# A nanobody against a TetR/AcrR family regulator

An aspartate sits beside a patch of hydrophobic side chains on the helices of this target, a bacterial TetR/AcrR family transcriptional regulator. The starting nanobody hydrogen-bonds to it through the CDR3 backbone, while CDR2 meets charged residues nearby.

Target: MNSKTKKTNQSKIILQAAFKCISTRGYANVSMREIADEAGVVLSQIHYYYKNKEGLFVEVIKLMMNDYLVEIEDHLKNGITPKEKISGLIIYFQEVLRGKPKLFRVLYDLSSMALWSETFSKLLSNLFSDVADLIDKYALNNITLKSNLSKYSSIAISRMIFGAMFGTAIQVILDPDEEKLPSALTSIELIFD

Starting binder: DVQLVESGGGLVQAGGSLRLSCAASGFIDDSDKMYWGRQAPGKGREWVSDIRWSSGTAYYASSVKGRFTISRDNAKNTLYLQMNNLKPEDTALYYCVKGRAFKFLGGPEVWGQGTQVTVSS

Here is the predicted structure of the unmutated complex.
Amino acid sequence: MNSKTKKTNQSKIILQAAFKCISTRGYANVSMREIADEAGVVLSQIHYYYKNKEGLFVEVIKLMMNDYLVEIEDHLKNGITPKEKISGLIIYFQEVLRGKPKLFRVLYDLSSMALWSETFSKLLSNLFSDVADLIDKYALNNITLKSNLSKYSSIAISRMIFGAMFGTAIQVILDPDEEKLPSALTSIELIFD
Amino acid sequence: DVQLVESGGGLVQAGGSLRLSCAASGFIDDSDKMYWGRQAPGKGREWVSDIRWSSGTAYYASSVKGRFTISRDNAKNTLYLQMNNLKPEDTALYYCVKGRAFKFLGGPEVWGQGTQVTVSS
């Protein structure tokens, strides 16, 4: 029944090792051999599951981000009003940003490579679309925004909300001493005023 | 390897009800999403409602919210769409789709052939 669980314990161990290596040293600086060493497997075992480093990294992103998108959806469900739903999302994002900076290092590594790789561009574009679709479906699709914003589709506004969070996160990572910067994300809620 | 077969369409008067079914042959992953779309004559395809297979979380287009209810029966591998208070604007070919819950996961979408719903005034 569970074809997803057929992805073996070993393949998941390899993906976790890859995330650790890449999030620590950057994609460009990590070899498949170094990932094999971290995972405790021989190089041929990696090539059995993942043809090359690009394919391995794609699967790392899919593994990590599936869990985060599930949690994003759950947080968007918990509020009653659209404003409460967005507030819950922002709080969750702040928690992830504070507690999981390595996730963002990997995502920004992917972002820079996506400008030059059709494979990474498609992956990242779909990921961004998925986040915006969740925001739209749970928070914005059924509401009337203020007249100034009504000329924009709810999906366009959802894209802007995520863009603000994603663009602020790299600034937080680069300037960790700016302790009030993460809290500025709550200004997104002003779209409802 | 998954096939989707819709049924339950037909001709109905405005204000009436229909229940669509979509039987899936094959495996549906917990991370999959099932949805109903429709295509009215001369128009593009419109998303109607979706449901996450594992949790049962459902969402609706504003044009059908309050009138349509999506559900699934995991044991029978079947997706349903209960359509109440039907309007002539609901006239369309209704089809079900199986896809991954998120686009970035990749993988092919599987489409049913559709079932016609015609609402007369």
């Amino acid at each position: 029944m569970n074809s997803k669980t057929k992805k073996t314990n070993q393949s998941k161990i390899i993906l976790q090792a890859a995330f650790k290596c890449i999030s620590t040293r950057g994609y460009a600086n990590v070899s498949m051999r170094e990932i094999a060493d971290e995972a405790g497997v021989v190089l041929s075992q990696i090539h059995y599951y993942y043809k090359n480093k690009e394919g391995l990294f794609v699967e790392v992103i899919k593994l990590m981000m599936n869990d985060y998108l599930v949690e994003i959806e759950d947080h968007l469900k918990n509020g009653i009003t659209p404003k409460e739903k967005i507030s819950g999302l922002i709080i969750y994002f702040q928690e992830v940003l504070r507690g999981k900076p390595k996730l963002f290092r990997v995502l920004y590594d992917l972002s820079s490579m996506a400008l030059w790789s059709e494979t990474f561009s498609k992956l990242l574009s779909n990921l961004f679309s998925d986040v915006a679709d969740l925001i739209d479906k749970y928070a914005l699709n059924n509401i009337t925004l203020k007249s100034n914003l009504s000329k924009y589709s709810s999906i366009a506004i959802s894209r802007m909300i995520f863009g603000a969070m994603f663009g602020t996160a790299i600034q937080v990572i680069l300037d960790p001493d700016e302790e009030k910067l993460p809290s500025a994300l709550t200004s997104i809620e002003l779209i409802f005023d | 390897d998954v096939q989707l077969v819709e049924s339950g369409g037909g001709l109905v008067q405005a204000g009436g009800s229909l229940r669509l079914s979509c039987a899936a042959s094959g495996f549906i992953d917990d991370s999959d999403k099932m949805y109903w779309g429709r295509q009215a004559p001369g128009k593009g395809r419109e998303w109607v409602s979706d449901i996450r297979w594992s949790s049962g979380t459902a969402y609706y287009a504003s044009s059908v919210k309050g009138r349509f209810t999506i559900s699934r029966d995991n044991a029978k591998n079947t997706l349903y769409l209960q359509m109440n208070n039907l309007k002539p604007e609901d006239t369309a070919l209704y089809y079900c789709v199986k896809g991954r819950a998120f686009k970035f996961l990749g993988g092919p979408e599987v489409w049913g052939q559709g079932t016609q719903v015609t609402v007369s005034s």

All structures and binding outcomes here are predicted by modeling, not measured. Numbering is sequential along each chain, with no antibody scheme. Each step alters the parent sequence, meaning the best binder so far.

## The periphery of CDR3 and CDR1

The change R100->Y replaces a CDR3 arginine with no lasting target contact. Is the variant predicted to bind more tightly or more loosely than the parent sequence?

More loosely, and it is dropped. No reliable bound arrangement emerges, so contacts cannot explain the loss.

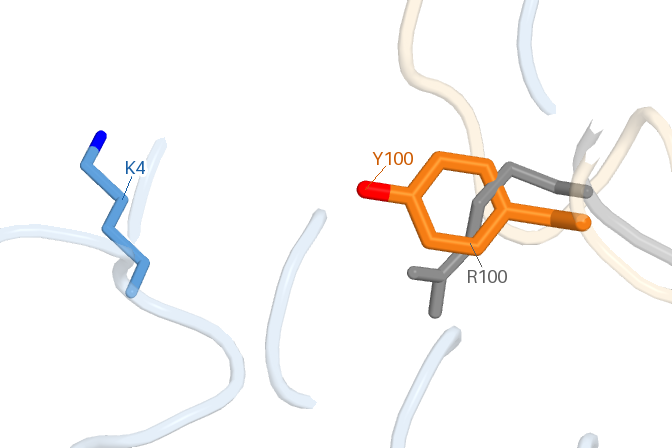
R100->Y near target K4, with the old side chain gray, the new one orange and target residues blue. In every panel, a dashed line is a polar contact in that particular model; a bond that most other predictions lack is treated as absent in the text.

In CDR1, F27->T replaces another residue without a steady partner. Is predicted binding better, worse or the same?

About the same, so the parent sequence stays. Threonine also fails to engage the target, which probably explains the indifference.

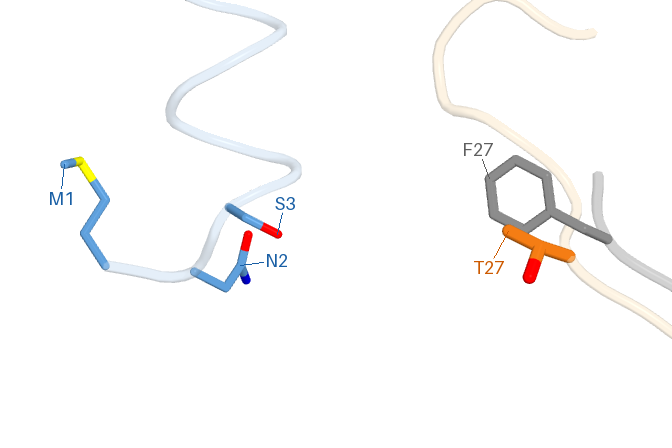
F27->T with target M1, N2 and S3.

## CDR2 and the CDR3 contact patch

This step pairs T57->S in CDR2 with F104->I in CDR3. The threonine rests against target Y138, and the phenylalanine spans target K62, M65, N66, L69, L123, N126 and L127. How does the variant stack up against the parent sequence?

Far ahead in predicted binding, and both changes are kept. Serine hydrogen-bonds to target K77, while isoleucine covers target M65, L123 and L127 and retains the backbone bond to D130. The new polar contact may help, but this step cannot separate the changes.

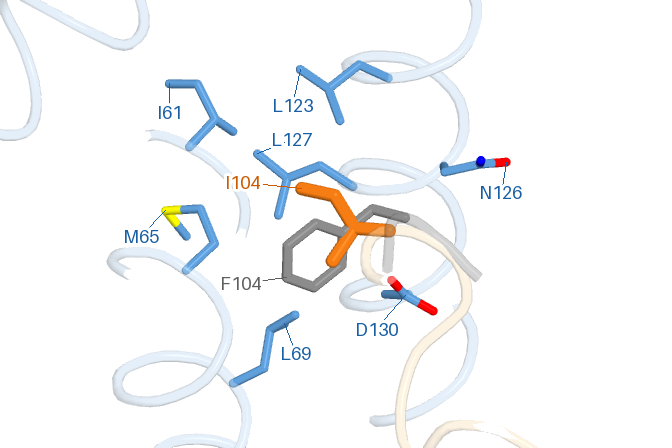
F104->I among target M65, L69, L123, L127 and D130.

Binder S55, in CDR2, has no consistent target contact. Does S55->D impair predicted binding?

No, it improves it and is carried forward. The aspartate finds no steady partner either, so direct contacts leave the gain unexplained.

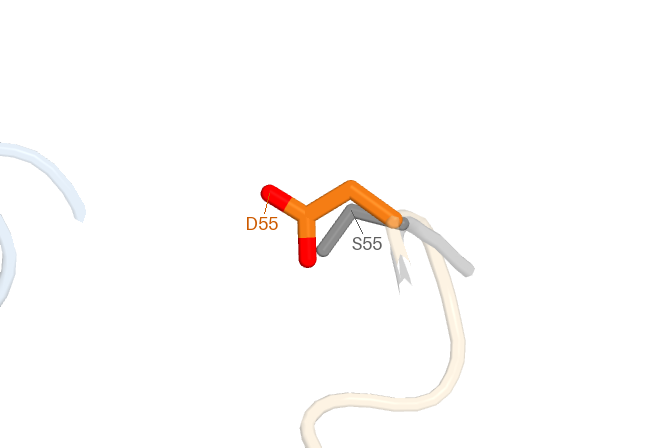
S55->D, with no target residue near enough to draw.

Next come S57->T and F102->Y. The serine bonds to target K77, and the CDR3 phenylalanine lies against target L69, V70, D130 and L134. Would modeled binding suffer?

Yes, greatly, and the pair is dropped. Threonine only grazes K77. Tyrosine hydrogen-bonds to target E73 and the L69 backbone, but binder L105 loses its hold on target K62. Either lost interaction could contribute.

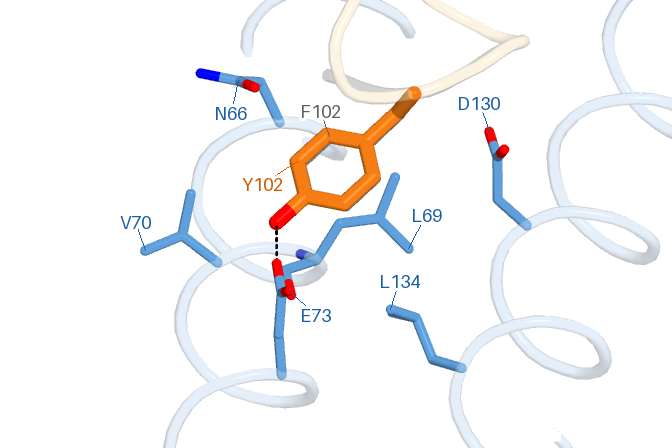
F102->Y with target L69, V70, E73, D130 and L134.

S31->L alters a CDR1 serine that brushes target N66, while S57->W replaces the partner of target K77. Is the pair likely to harm binding?

Yes, the predicted harm is large, and the parent sequence stands. Leucine skims target N66 and V70. Tryptophan lies against target K137 and Y138 without the K77 bond, and binder L105 stops packing against target K62. Added bulk may shift the binder, though neither change is tested alone here.

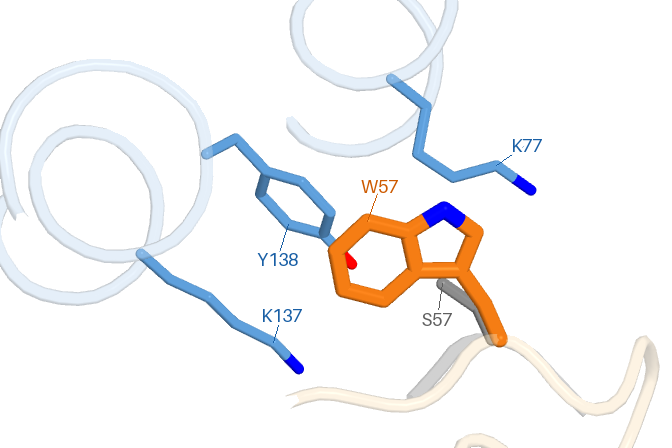
S57->W with target K77, K137 and Y138, the old binder laid onto the new pose.

## The binder's lysines and their salt bridges

Binder K103, in CDR3, contacts target N126 and D130, hydrogen-bonds to S129 and forms a salt bridge with D133. Is K103->F expected to bind more tightly or more loosely?

Much more loosely, so lysine stays. The ring lies along target N126, S129 and D130 and keeps the backbone bond to D130, while binder L105 loses its bond to target K62. Packing probably cannot replace a charged hydrogen-bond donor on this acidic surface.

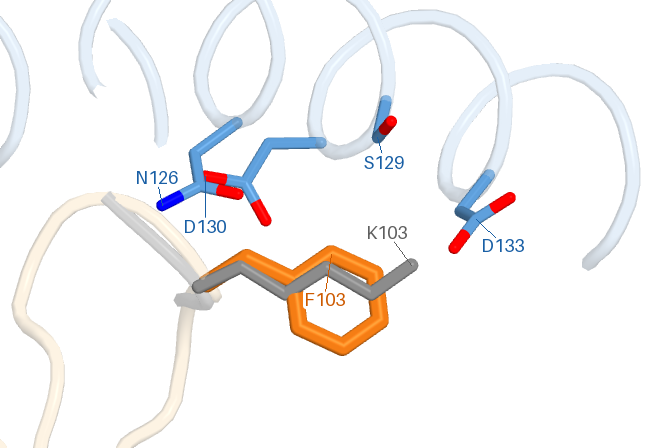
K103->F with target N126, S129, D130 and D133.

K33->E reverses a CDR1 charge that pairs with target E73 and sits near K137. Alongside it, Y59->E removes a CDR2 ring resting on target K137 and Y138. Is predicted binding better, worse or the same?

Far worse, and neither is kept. The model finds no dependable complex. Repulsion from target E73 and lost aromatic packing are both plausible causes.

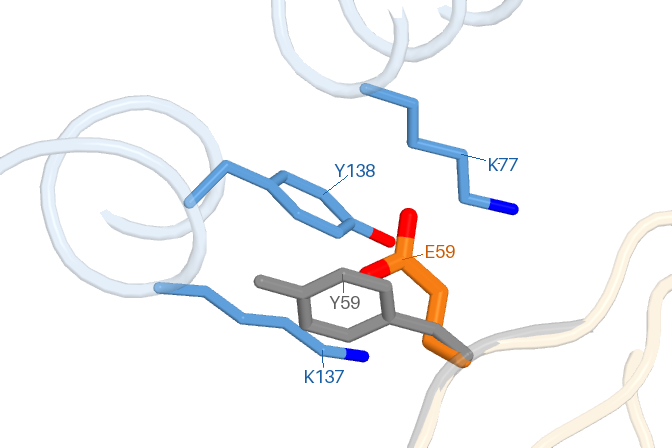
Y59->E with target K77, K137 and Y138, the variant laid onto the earlier design's pose.

## The hydrophobic patch and its surroundings

Binder I104 touches target M65, L123, N126 and L127. How does the reversion I104->F compare with the parent sequence on predicted binding?

Roughly level, so isoleucine remains. Phenylalanine also reaches target K62, N66 and L69, to no evident benefit. This suggests that T57->S supplies most of the earlier joint gain.

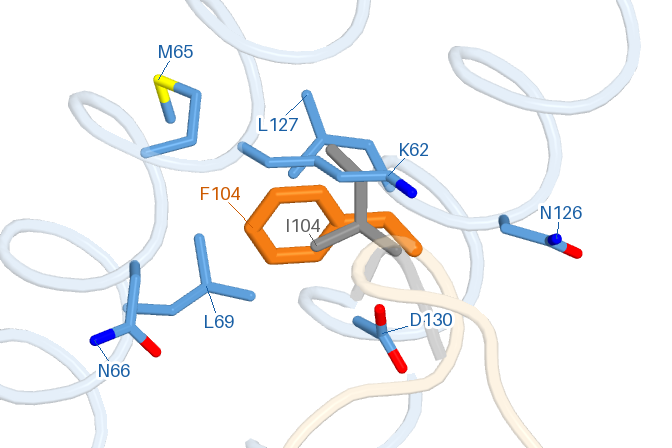
I104->F with target K62, M65, N66, L69 and L127.

F27->L changes a ring that now grazes target T5, and S57->P removes the hydroxyl bonded to target K77. Does the pair impair modeled binding?

Yes, severely, and it is discarded. No convincing bound structure results. Proline cannot make serine's side-chain bond and may distort CDR2, although a contribution from the leucine cannot be excluded.

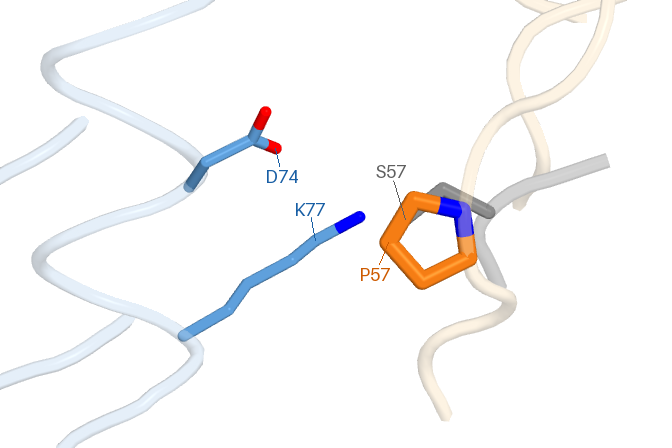
S57->P with target D74 and K77, the variant laid onto the earlier design's pose.

Binder F102 nestles against target L69, V70, D130 and L134. If F102->Q were made, would predicted binding suffer?

Yes, badly, so phenylalanine stays. The variant cannot be placed on the target with confidence. A flexible, polar amide is probably a poor substitute for a ring on this largely hydrophobic surface.

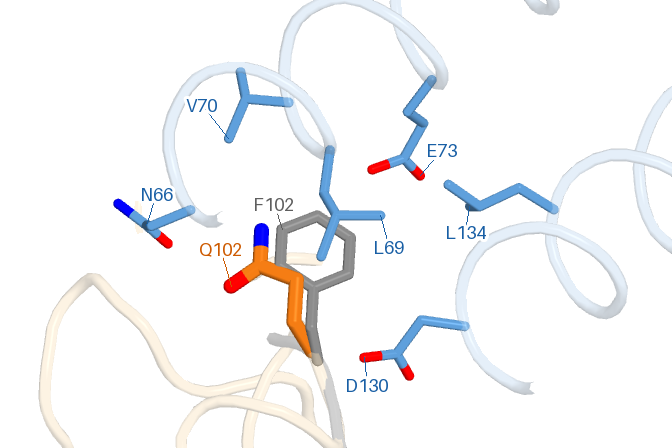
F102->Q with target L69, V70, D130 and L134.

Y59->W enlarges the ring on target K137 and Y138, while I104->L reshapes the side chain on target M65, L123, N126 and L127. Is this likely to harm binding?

No, it is predicted to be about neutral, and the parent sequence stands. Tryptophan keeps the same partners, and leucine trades target N126 for K62 and L69. Binder A58 gains a backbone bond to target K77, while binder W47 leaves target K137. These gains and losses may cancel.

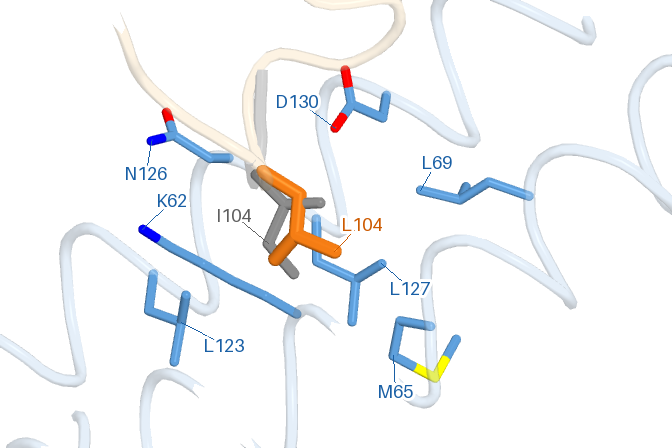
I104->L with target K62, M65, L69, L123 and L127.

Now F102->Y accompanies I104->L, altering the ring on target L69, V70, D130 and L134 and the isoleucine around target M65 and L127. Is predicted binding tighter or looser?

Neither, and the pair is not adopted. Leucine packs as in the previous step. Tyrosine preserves the ring's contacts and adds hydrogen bonds to target E73 and the L69 and V70 backbone, perhaps just repaying the cost of burying its hydroxyl. Its tolerance here points toward S57->T as the cause of the earlier loss with tyrosine.

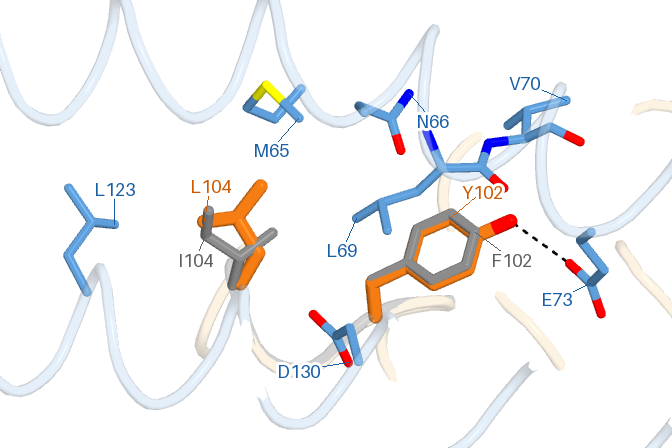
I104->L and F102->Y with target M65, L69, V70, E73 and L123.

## The polar rim

Binder R52, in CDR2, lies against target V70 and forms salt bridges with E73 and D74, close to K77, the partner of binder S57. With R52->A and S57->G, is predicted binding better, worse or the same?

Far worse, and both are dropped. The model settles on no trustworthy arrangement. Losing the salt bridges and the hydrogen bond probably unseats CDR2, but the share of each is unknown.

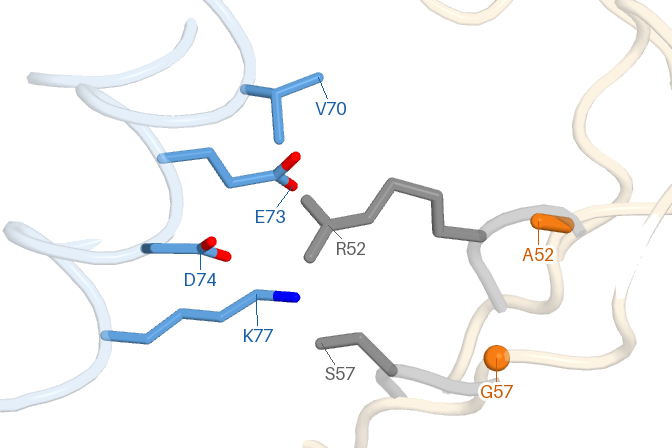
R52->A and S57->G with target V70, E73, D74 and K77.

Binder L105, in CDR3, leans on target K62 and N66 and bonds to K62 through its backbone. How does L105->E stack up against the parent sequence?

Far behind in predicted binding, so leucine remains. Glutamate keeps the backbone bond and hydrogen-bonds to N66, but loses the packing and forms no salt bridge with K62. That lysine seems more useful here as a nonpolar surface than as a charge.

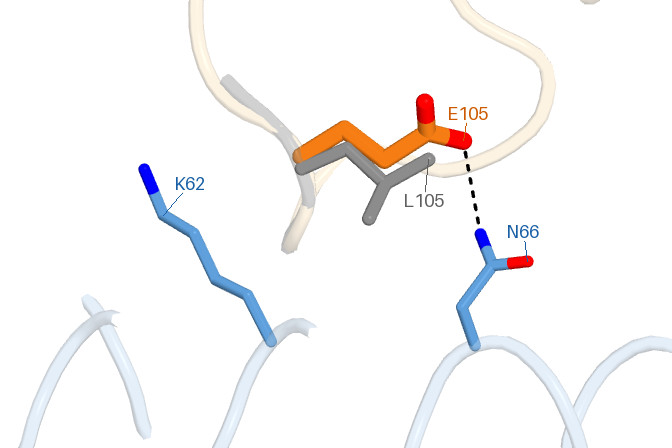
L105->E with target K62 and N66.

R52->K shortens the side chain bridging target E73 and D74, and L105->Q replaces the leucine on target K62 and N66. Does this impair predicted binding?

Yes, heavily, and neither is retained. Lysine holds no steady contact, and glutamine bonds to the K62 backbone without packing. Binder S57 loses target K77, though binder S62 gains a bond to target N142. Arginine's reach and leucine's nonpolar bulk may both matter.

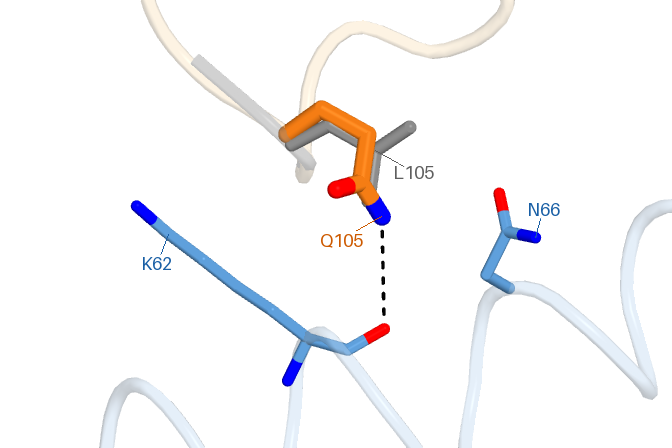
L105->Q with target K62 and N66.

Binder S31 makes only glancing contact with target N66. If S31->L were made alone, would predicted binding suffer?

No, it would improve, and the change is kept. Leucine settles against N66, probably because it reaches farther than serine. This implicates S57->W in the loss when the two are combined.

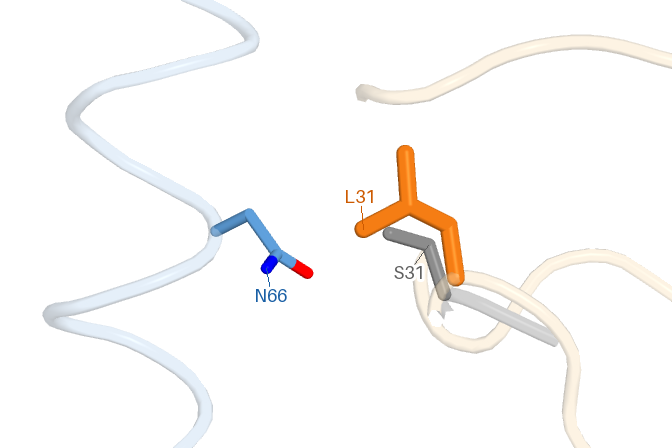
S31->L with target N66.

## What this target wants

The best design carries S31->L, S55->D, T57->S and F104->I. It is predicted to bind far better than the start, with a confidently modeled interface.

Final binder: DVQLVESGGGLVQAGGSLRLSCAASGFIDDLDKMYWGRQAPGKGREWVSDIRWSDGSAYYASSVKGRFTISRDNAKNTLYLQMNNLKPEDTALYYCVKGRAFKILGGPEVWGQGTQVTVSS

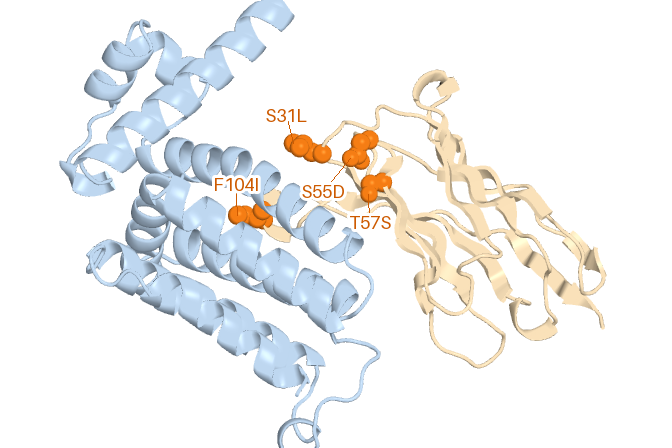
The final complex, with the target pale blue, the binder pale orange and the changed side chains as orange spheres.

In the binder's CDR3, the predictions favor an aromatic ring at 102, lysine at 103 facing target D133, and leucine at 105 against target K62. Position 104 accepts isoleucine, phenylalanine and apparently leucine, each keeping the backbone bond to target D130.

In CDR2, they favor serine at 57 for target K77 and, for unclear reasons, aspartate at 55. In CDR1, leucine at 31 helps. Paired changes suggest preserving binder K33 and R52 opposite the target's E73 and D74 patch, along with an aromatic residue at 59.

The predictions argue against glutamine at 102, phenylalanine at 103, polar side chains at 105, tyrosine at 100 and replacing serine at 57. Additional contacts alone do not ensure better predicted binding.